Tuning a nanobody against a Nif11 domain-containing protein

Our target is a Nif11 domain-containing protein from Bacillota.

Target sequence: MDIKKSIEELVDKIKNDKELRDNFTKDPVATVEKLLGVDLPEEQINQIVDAIKAKISLDKISSFFQK

Starting nanobody, numbered sequentially along the chain: QVQLVESGGGLVQAGGSLRLSCAASGATSSILVMTWFRQAPGKEREFVAAVTLIVGITTYLPSVKGRFTISRDNAKNTVYLQMSSLKPEDTAVYYCGGGKSSLNRYRGVIDYWGQGTQVTVSS

The two are predicted to dock like this:
Amino acid sequence: MDIKKSIEELVDKIKNDKELRDNFTKDPVATVEKLLGVDLPEEQINQIVDAIKAKISLDKISSFFQK
Amino acid sequence: QVQLVESGGGLVQAGGSLRLSCAASGATSSILVMTWFRQAPGKEREFVAAVTLIVGITTYLPSVKGRFTISRDNAKNTVYLQMSSLKPEDTAVYYCGGGKSSLNRYRGVIDYWGQGTQVTVSS
Repeated sequence: MDIKKSIEELVDKIKNDKELRDNFTKDPVATVEKLLGVDLPEEQINQIVDAIKAKISLDKISSFFQK
Repeated sequence: QVQLVESGGGLVQAGGSLRLSCAASGATSSILVMTWFRQAPGKEREFVAAVTLIVGITTYLPSVKGRFTISRDNAKNTVYLQMSSLKPEDTAVYYCGGGKSSLNRYRGVIDYWGQGTQVTVSS
């Protein structure tokens, strides 16, 4: 199981669903907990949230400057 | 406050290799993405590569994919760009950029920039 692929899949779900995008912006921890459906320590959830944010930022950077 | 310092640029013959470094210092814990950009004289700044710092997801400019590799050393707060099979068109000033975690409509994409390091590829 590739953690990079798992983060990419979560990002795709969030980007392709307006409600998930809005919820992630408003409450990223709750959104991730709901998407994963598992009970993880807060620190692990925060790391996943930050990894998702990082991938979204990376996609914005690459898309904006590669036009 | 964050400072980014690039190093490792220089003159190299076509087909050669260089490794660029970007050392980050200061309040670096908020940086989630590190990037490399380049700017040739008379051209706009061009994205080259990026890496996410938590899990290491990478993206590359298509023309450098397979020739350049971005990597990170989180213990040293340093990101690298290994450039190989260099071509004269890779000649540019290379800049390191750092992006913070912000997803709202009010923030830019790159929050911190280095001063740049010159790469010159001769034929």

The structures and outcomes we discuss are computed, not measured, so real binding may differ.

In trial 1, with S101→G/Y106→N/V109→P in place, predicted binding is far stronger than for the starting design. All three mutations lie in CDR3. S101 rests against target K53, while glycine only grazes target K53 and S57. Proline at 109 keeps valine's contact with target I61 but gives up target K60, and position 106 has no lasting contact either way. The contacts do not explain the gain; perhaps a flexible glycine and a rigid proline favor a useful loop shape. This variant becomes our baseline.

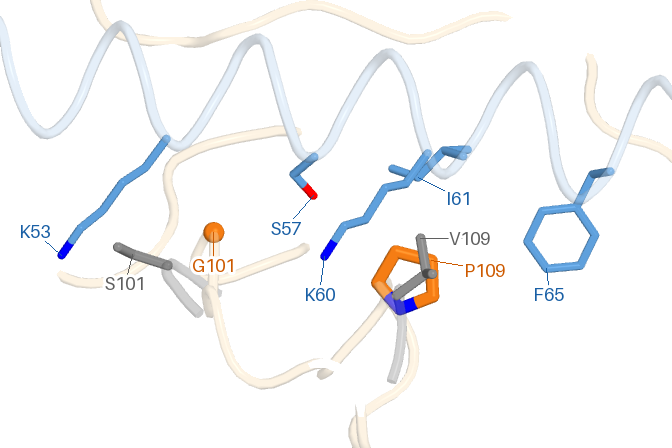
V109→P and S101→G, with old side chains gray, new ones orange, and target K53, S57, K60 and I61 blue. Here and below, any dashes link polar atoms that lie close in one sampled model; the text goes by what most predictions agree on, which may be fewer bonds.

In trial 2, G56→D/I57→T/G101→V is predicted to leave the nanobody far less able to bind. In the baseline's CDR2, the G56 backbone hydrogen-bonds to target K4, and I57 lies against target K4, I7 and K55. The variant cannot be placed reliably, so we can only suspect that a smaller, polar threonine serves that patch poorly, or that the loops need their glycines. We keep the baseline.

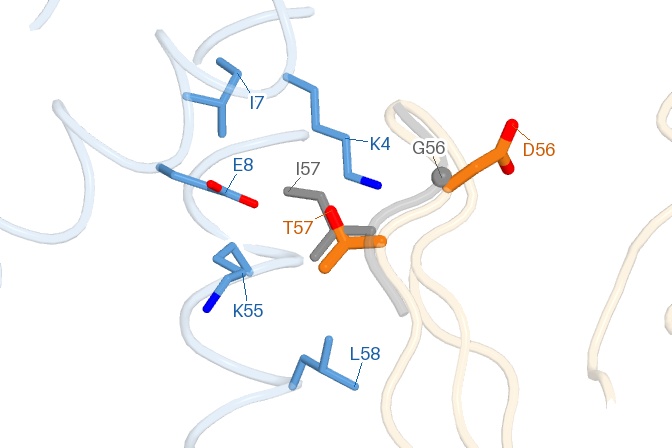
I57→T and G56→D beside target K4, I7 and K55.

Trial 3 alters the binder by V51→K/I54→F, and its modelled grip loosens sharply. In CDR2, I54 sits against target D50 and A51, whereas the bulkier phenylalanine meets target Q47 instead. Lysine at 51 loses valine's faint touch on target L58, and its charge may disturb the nanobody's own packing. Neither mutation is kept.

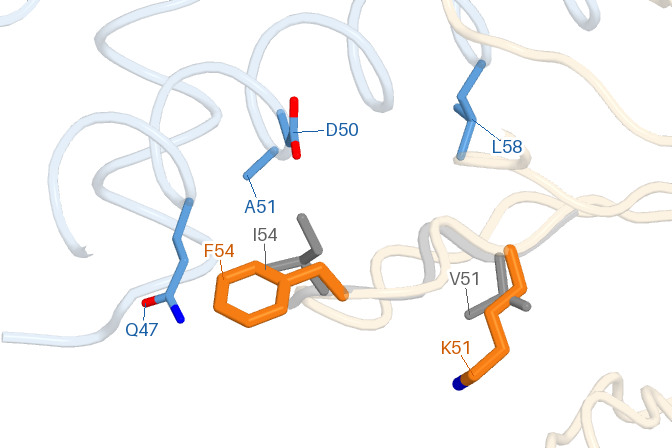
I54→F and V51→K with target Q47, D50, A51 and L58.

For trial 4, we annotate G56→S/G101→R/S102→W as strongly affinity-reducing in the prediction. No dependable complex emerges. Binder G101 and S102 only skim the target in the baseline, so there may be no room for two large side chains, though replacing G56 could also matter. The baseline stands.

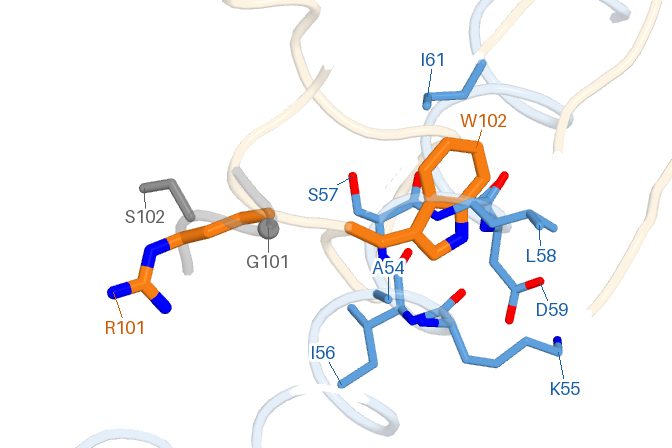
S102→W and G101→R, overlaid on the baseline pose near target A54, S57 and I61.

In trial 5, in the presence of I54→N/G56→F, computed binding appears greatly diminished. Asparagine still touches target A51 and hydrogen-bonds to the backbone of target Q47, while binder V55 and P109 gain contacts. But the packing on target D50 goes, and F56 lacks glycine's backbone bond to target K4. Those losses may outweigh the gains, and we discard the pair.

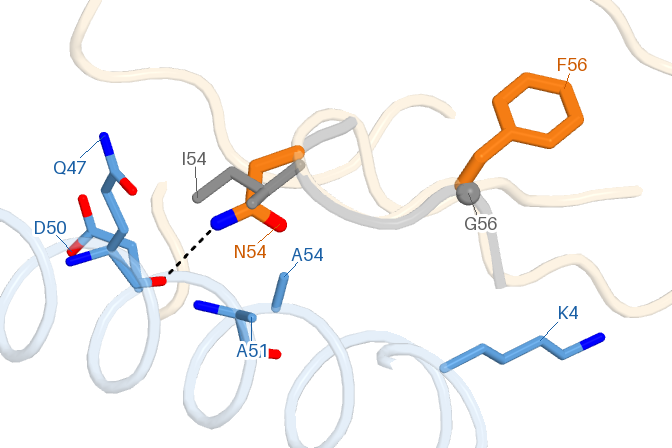
I54→N and G56→F with target K4, Q47, D50 and A51.

The change in trial 6 is L32→H/V51→I/T59→D/S102→Y, and the predicted verdict is strongly destabilizing for binding. In the baseline, L32 of CDR1 leans on target D50 and A54, and T59 of CDR2 on target L58. A charged aspartate beside that leucine seems a poor match, but the variant's position is too uncertain to assign blame. Nothing carries forward.

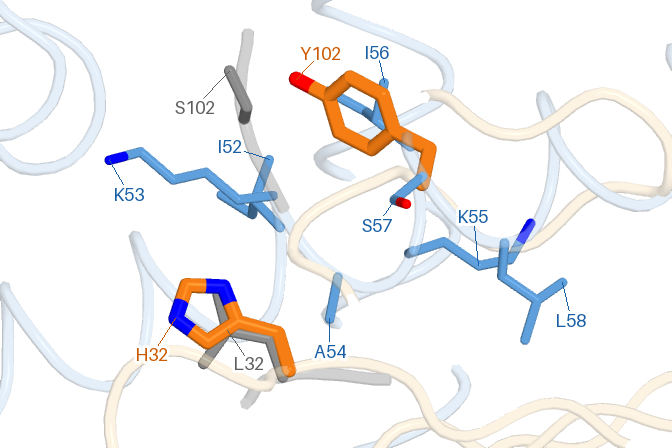
S102→Y and L32→H, overlaid on the baseline pose near target K53, A54 and S57.

In trial 7, with L32→F/I54→R in place, predicted binding is far weaker than for the baseline. Locally, things look attractive: F32 lies against target K53, A54 and S57, and R54 forms a salt bridge with target D50. Yet position 54 lets go of target A51, and binder I57 leaves target K4 and I7 for L58. The salt bridge may come at the cost of displacing CDR2, and the baseline stays.

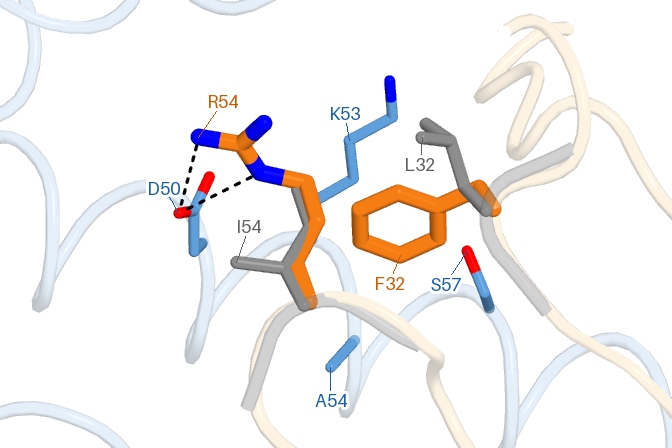
L32→F and I54→R near target D50, K53, A54 and S57, with the earlier binder overlaid on the new pose.

In trial 8, I31→V/V33→L/G99→I/P109→D is expected to leave the nanobody better able to bind. In CDR1, V33 contacts target I61, while the longer leucine reaches target S57 and L58. In CDR3, I99 meets target I61, which glycine did not, as D109 nearly withdraws from it. Position 31 has no stable contact before or after. Elsewhere, binder I54 gains target Q47 and binder R107 gains target F64, while some other contacts lapse. We cannot separate the four mutations, and all enter the new baseline.

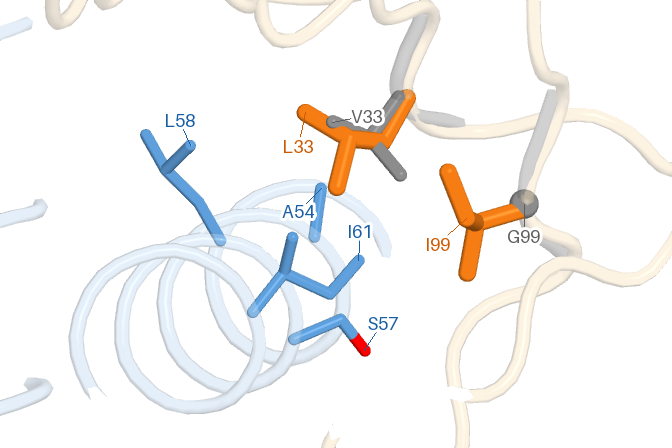
V33→L and G99→I with target A54, S57, L58 and I61.

Trial 9 alters the binder by A50→Y/V55→K/I99→L/S102→T, and its predicted grip becomes much looser. Baseline V55 nestles against target I3 and I7, a hydrophobic spot where lysine's charge is probably unwelcome. Tyrosine at 50 might also crowd target L58. Without a trustworthy structure these remain guesses, and we drop the set.

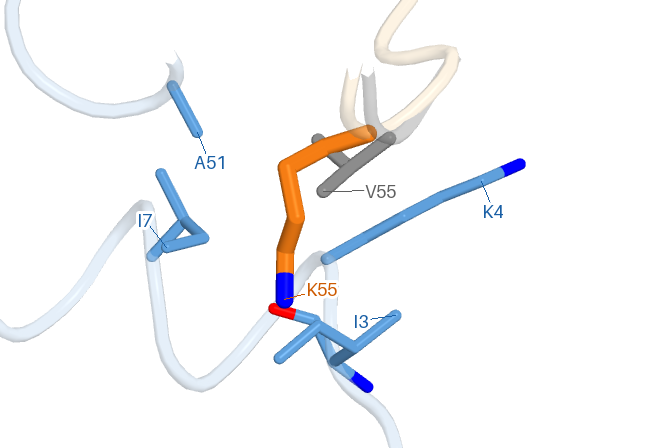
V55→K, overlaid on the baseline pose near target I3, K4, I7 and A51.

For trial 10, we annotate I99→G/D109→P as affinity-enhancing in the prediction. Glycine gives up the contact with target I61, but proline, replacing a barely engaged aspartate, settles among target S57, K60, I61, F64 and F65. Its nonpolar ring plausibly suits this largely hydrophobic helix face. Binder L32 also gains target K53, and the binder's S102 backbone bonds to target K60, although binder R105 approaches the like charge of target R21. This is our new baseline. Both mutations are reversions, so only I31→V/V33→L survives from trial 8.

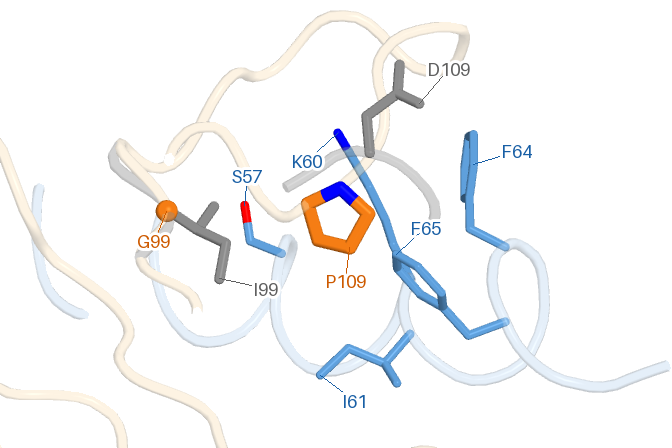
D109→P and I99→G near target S57, K60, I61, F64 and F65, with the earlier binder overlaid on the new pose.

In trial 11, in the presence of L33→V/V55→S/G56→R/I110→R, modelled binding appears severely diminished. Baseline V55 now touches target I7 and A51, and binder I110 touches target F65. The variant has no reliable placement, but polar groups at both hydrophobic sites, and an arginine near target K4, are plausible liabilities. We keep the baseline.

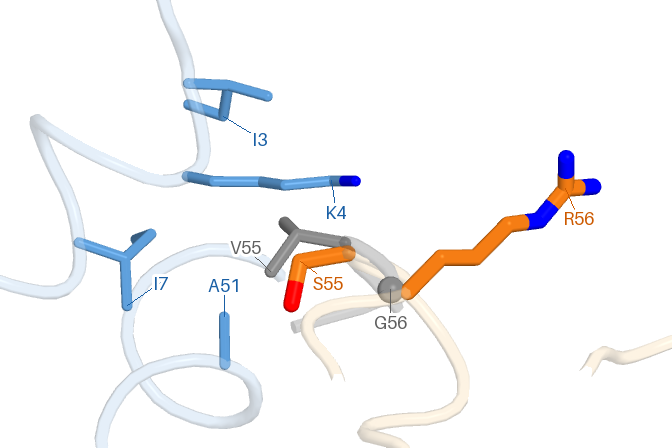
V55→S and G56→R, overlaid on the baseline pose near target K4, I7 and A51.

The change in trial 12 is T35→R/I54→N/V55→D, and the computed verdict is heavily destabilizing for binding. Together, binder I54 and V55 cover target I7, Q47, D50 and A51. Making both polar probably weakens that cover, and arginine may be too large where binder T35 brushes target I61. The new contacts cannot be established, and we set the variant aside.

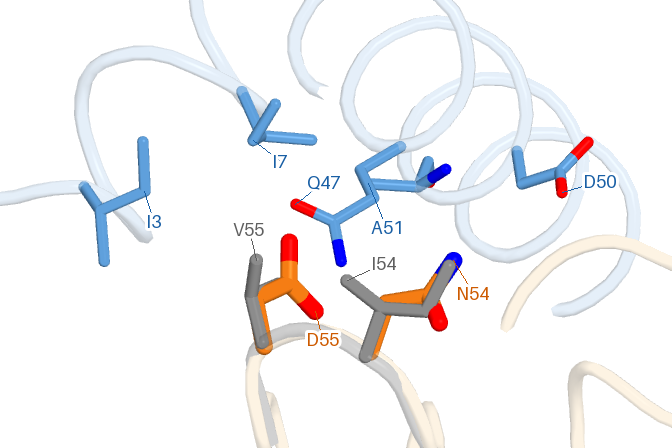
I54→N and V55→D, overlaid on the baseline pose near target I7, Q47, D50 and A51.

In trial 13, with I54→L/V55→E/I57→F/P109→S in place, expected binding is far weaker than for the baseline. F57 keeps isoleucine's partners and adds target E8, but L54 loses target Q47 and E55 loses target I7. Serine at 109 merely grazes target S57, abandoning proline's broad contact. New hydrogen bonds to target S62 and Q66 apparently cannot repay the lost packing, so the baseline holds.

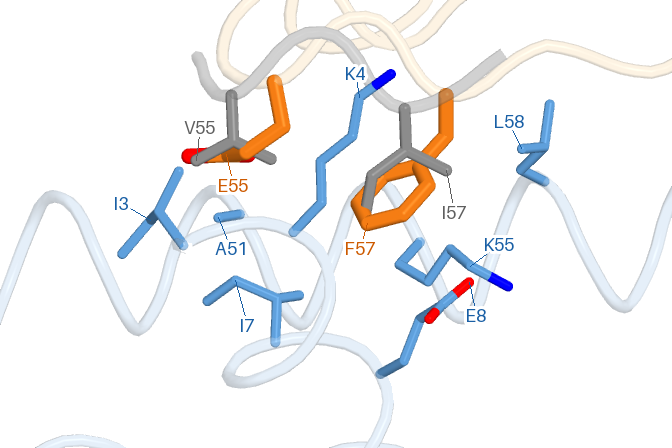
I57→F and V55→E with target K4, I7, E8, A51 and K55.

In trial 14, T52→R/G56→A is predicted to leave the nanobody much less able to bind. T52 of CDR2 fits against target A54 and L58, where a long, charged arginine may not. Even alanine could restrict a backbone shape that glycine allows. No credible complex is available to distinguish these ideas, and neither mutation stays.

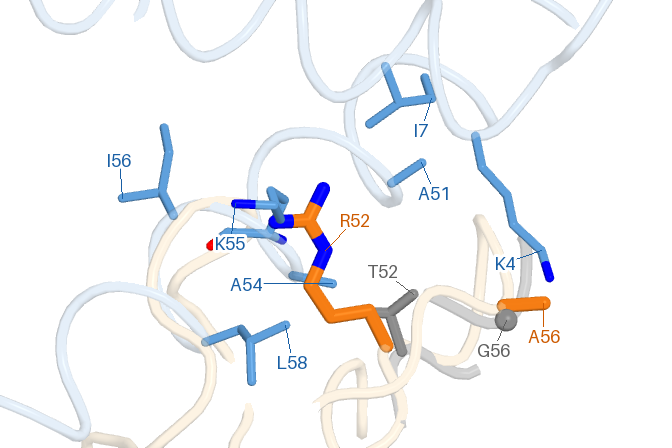
T52→R and G56→A, overlaid on the baseline pose near target K4, A54 and L58.

Trial 15 alters the binder by V55→P/S102→G/R107→F/G108→D, and its computed grip slackens greatly. G102 adds backbone bonds to target K53 and S57, and D108 meets target F64, but F107 loses arginine's backbone bond to target K60. Meanwhile, P55 shifts from target A51 toward I3 and K4, and binder I54 loses target Q47, D50 and A51. Proline may be reshaping CDR2 at its neighbor's expense. The baseline is unchanged.

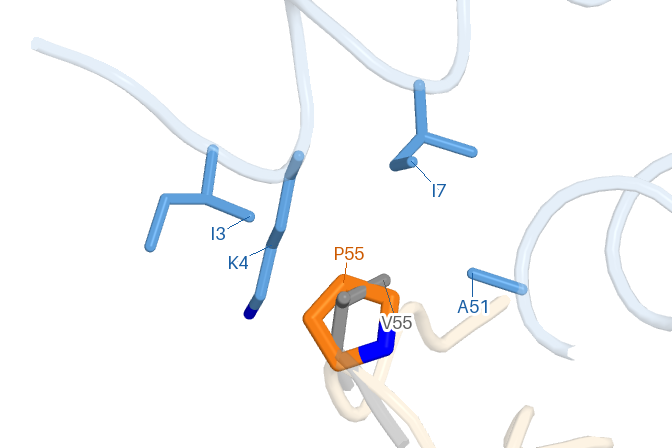
V55→P with target I3, K4, I7 and A51.

For trial 16, we annotate T35→E/G56→R as sharply affinity-reducing in the prediction. Glutamate would bring charge near hydrophobic target I61, and arginine could repel target K4, the partner of glycine's backbone. Both are inferences, since the variant finds no convincing binding position. We discard it.

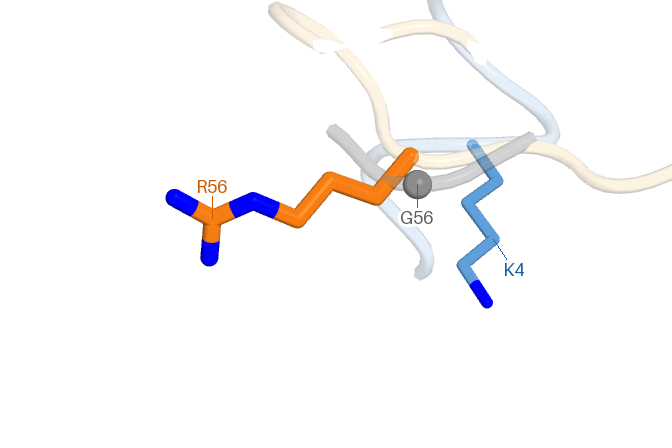
G56→R, overlaid on the baseline pose beside target K4.

In trial 17, in the presence of V55→L/G108→L/P109→I, predicted binding appears greatly diminished. All three replacements are hydrophobic, so greasiness alone does not seem enough. The bound arrangement is uncertain, but extra bulk may spoil the fit at target I7 and A51, or the glycine-proline pair may be needed to shape CDR3 near target F64. We retain the baseline.

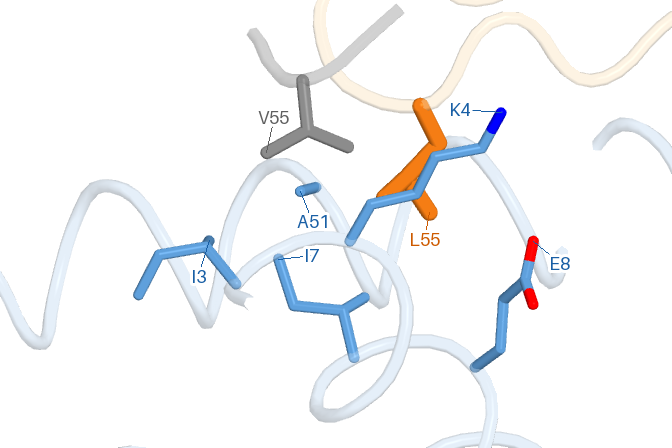
V55→L with target I3, K4, I7 and A51.

The change in trial 18 is I57→L/R107→Y/G108→Q, and the predicted verdict is destabilizing for binding. L57 keeps isoleucine's partners and adds target E8, Y107 preserves the backbone bond to target K60, and Q108 reaches target F64 and F65. The cost may lie elsewhere, since binder G56 loses its bond to target K4 and binder L32 loses target K53. These mutations are not adopted.

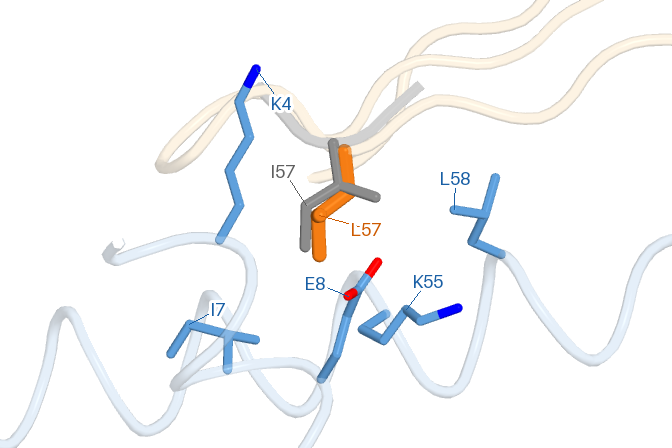
I57→L with target K4, I7, E8 and K55.

The best design overall is therefore the baseline from trial 10, carrying I31→V/V33→L/S101→G/Y106→N/V109→P. It is predicted to bind far better than the starting nanobody, and its interface is modelled with confidence.

Final sequence: QVQLVESGGGLVQAGGSLRLSCAASGATSSVLLMTWFRQAPGKEREFVAAVTLIVGITTYLPSVKGRFTISRDNAKNTVYLQMSSLKPEDTAVYYCGGGKGSLNRNRGPIDYWGQGTQVTVSS

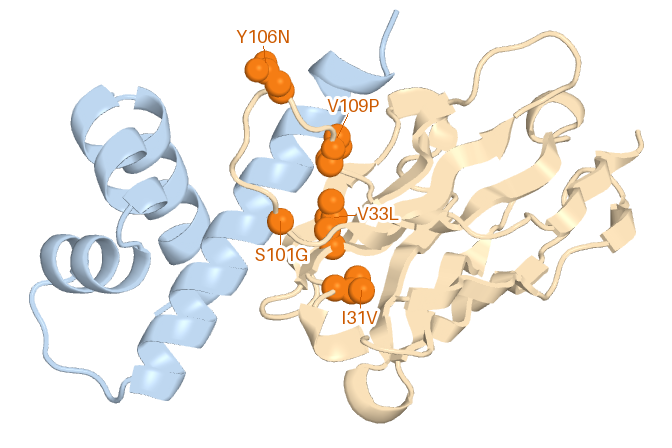
The final complex, with the target pale blue, the binder pale orange, and side chains that differ from the start as orange spheres.

So what does this target want? In CDR2, the predictions favor compact T52 and T59 against target L58, and branched hydrophobic I54, V55 and I57 across the surface around target I7 and A51. They also favor glycine at 56, its backbone bonded to target K4. Every variant replacing that glycine fares far worse, though always alongside other mutations.

In CDR1, they favor leucines at 32 and 33, along the target stretch from D50 to L58. In CDR3, they favor small residues at 101 and 102, L103 against target F24 and K53, backbone hydrogen bonds to target K60, and proline at 109 against target I61, F64 and F65. Binder I110 and the framework aromatics F37, F47 and W113 complete that hydrophobic cover, while binder E44 forms a salt bridge with target K67.

Because the mutations come in groups, the cautions are tentative. The predictions argue against charge at binder positions 35, 52 and 55, against bulk at 101 and 102, and against gaining a new contact at the expense of the existing CDR2 fit.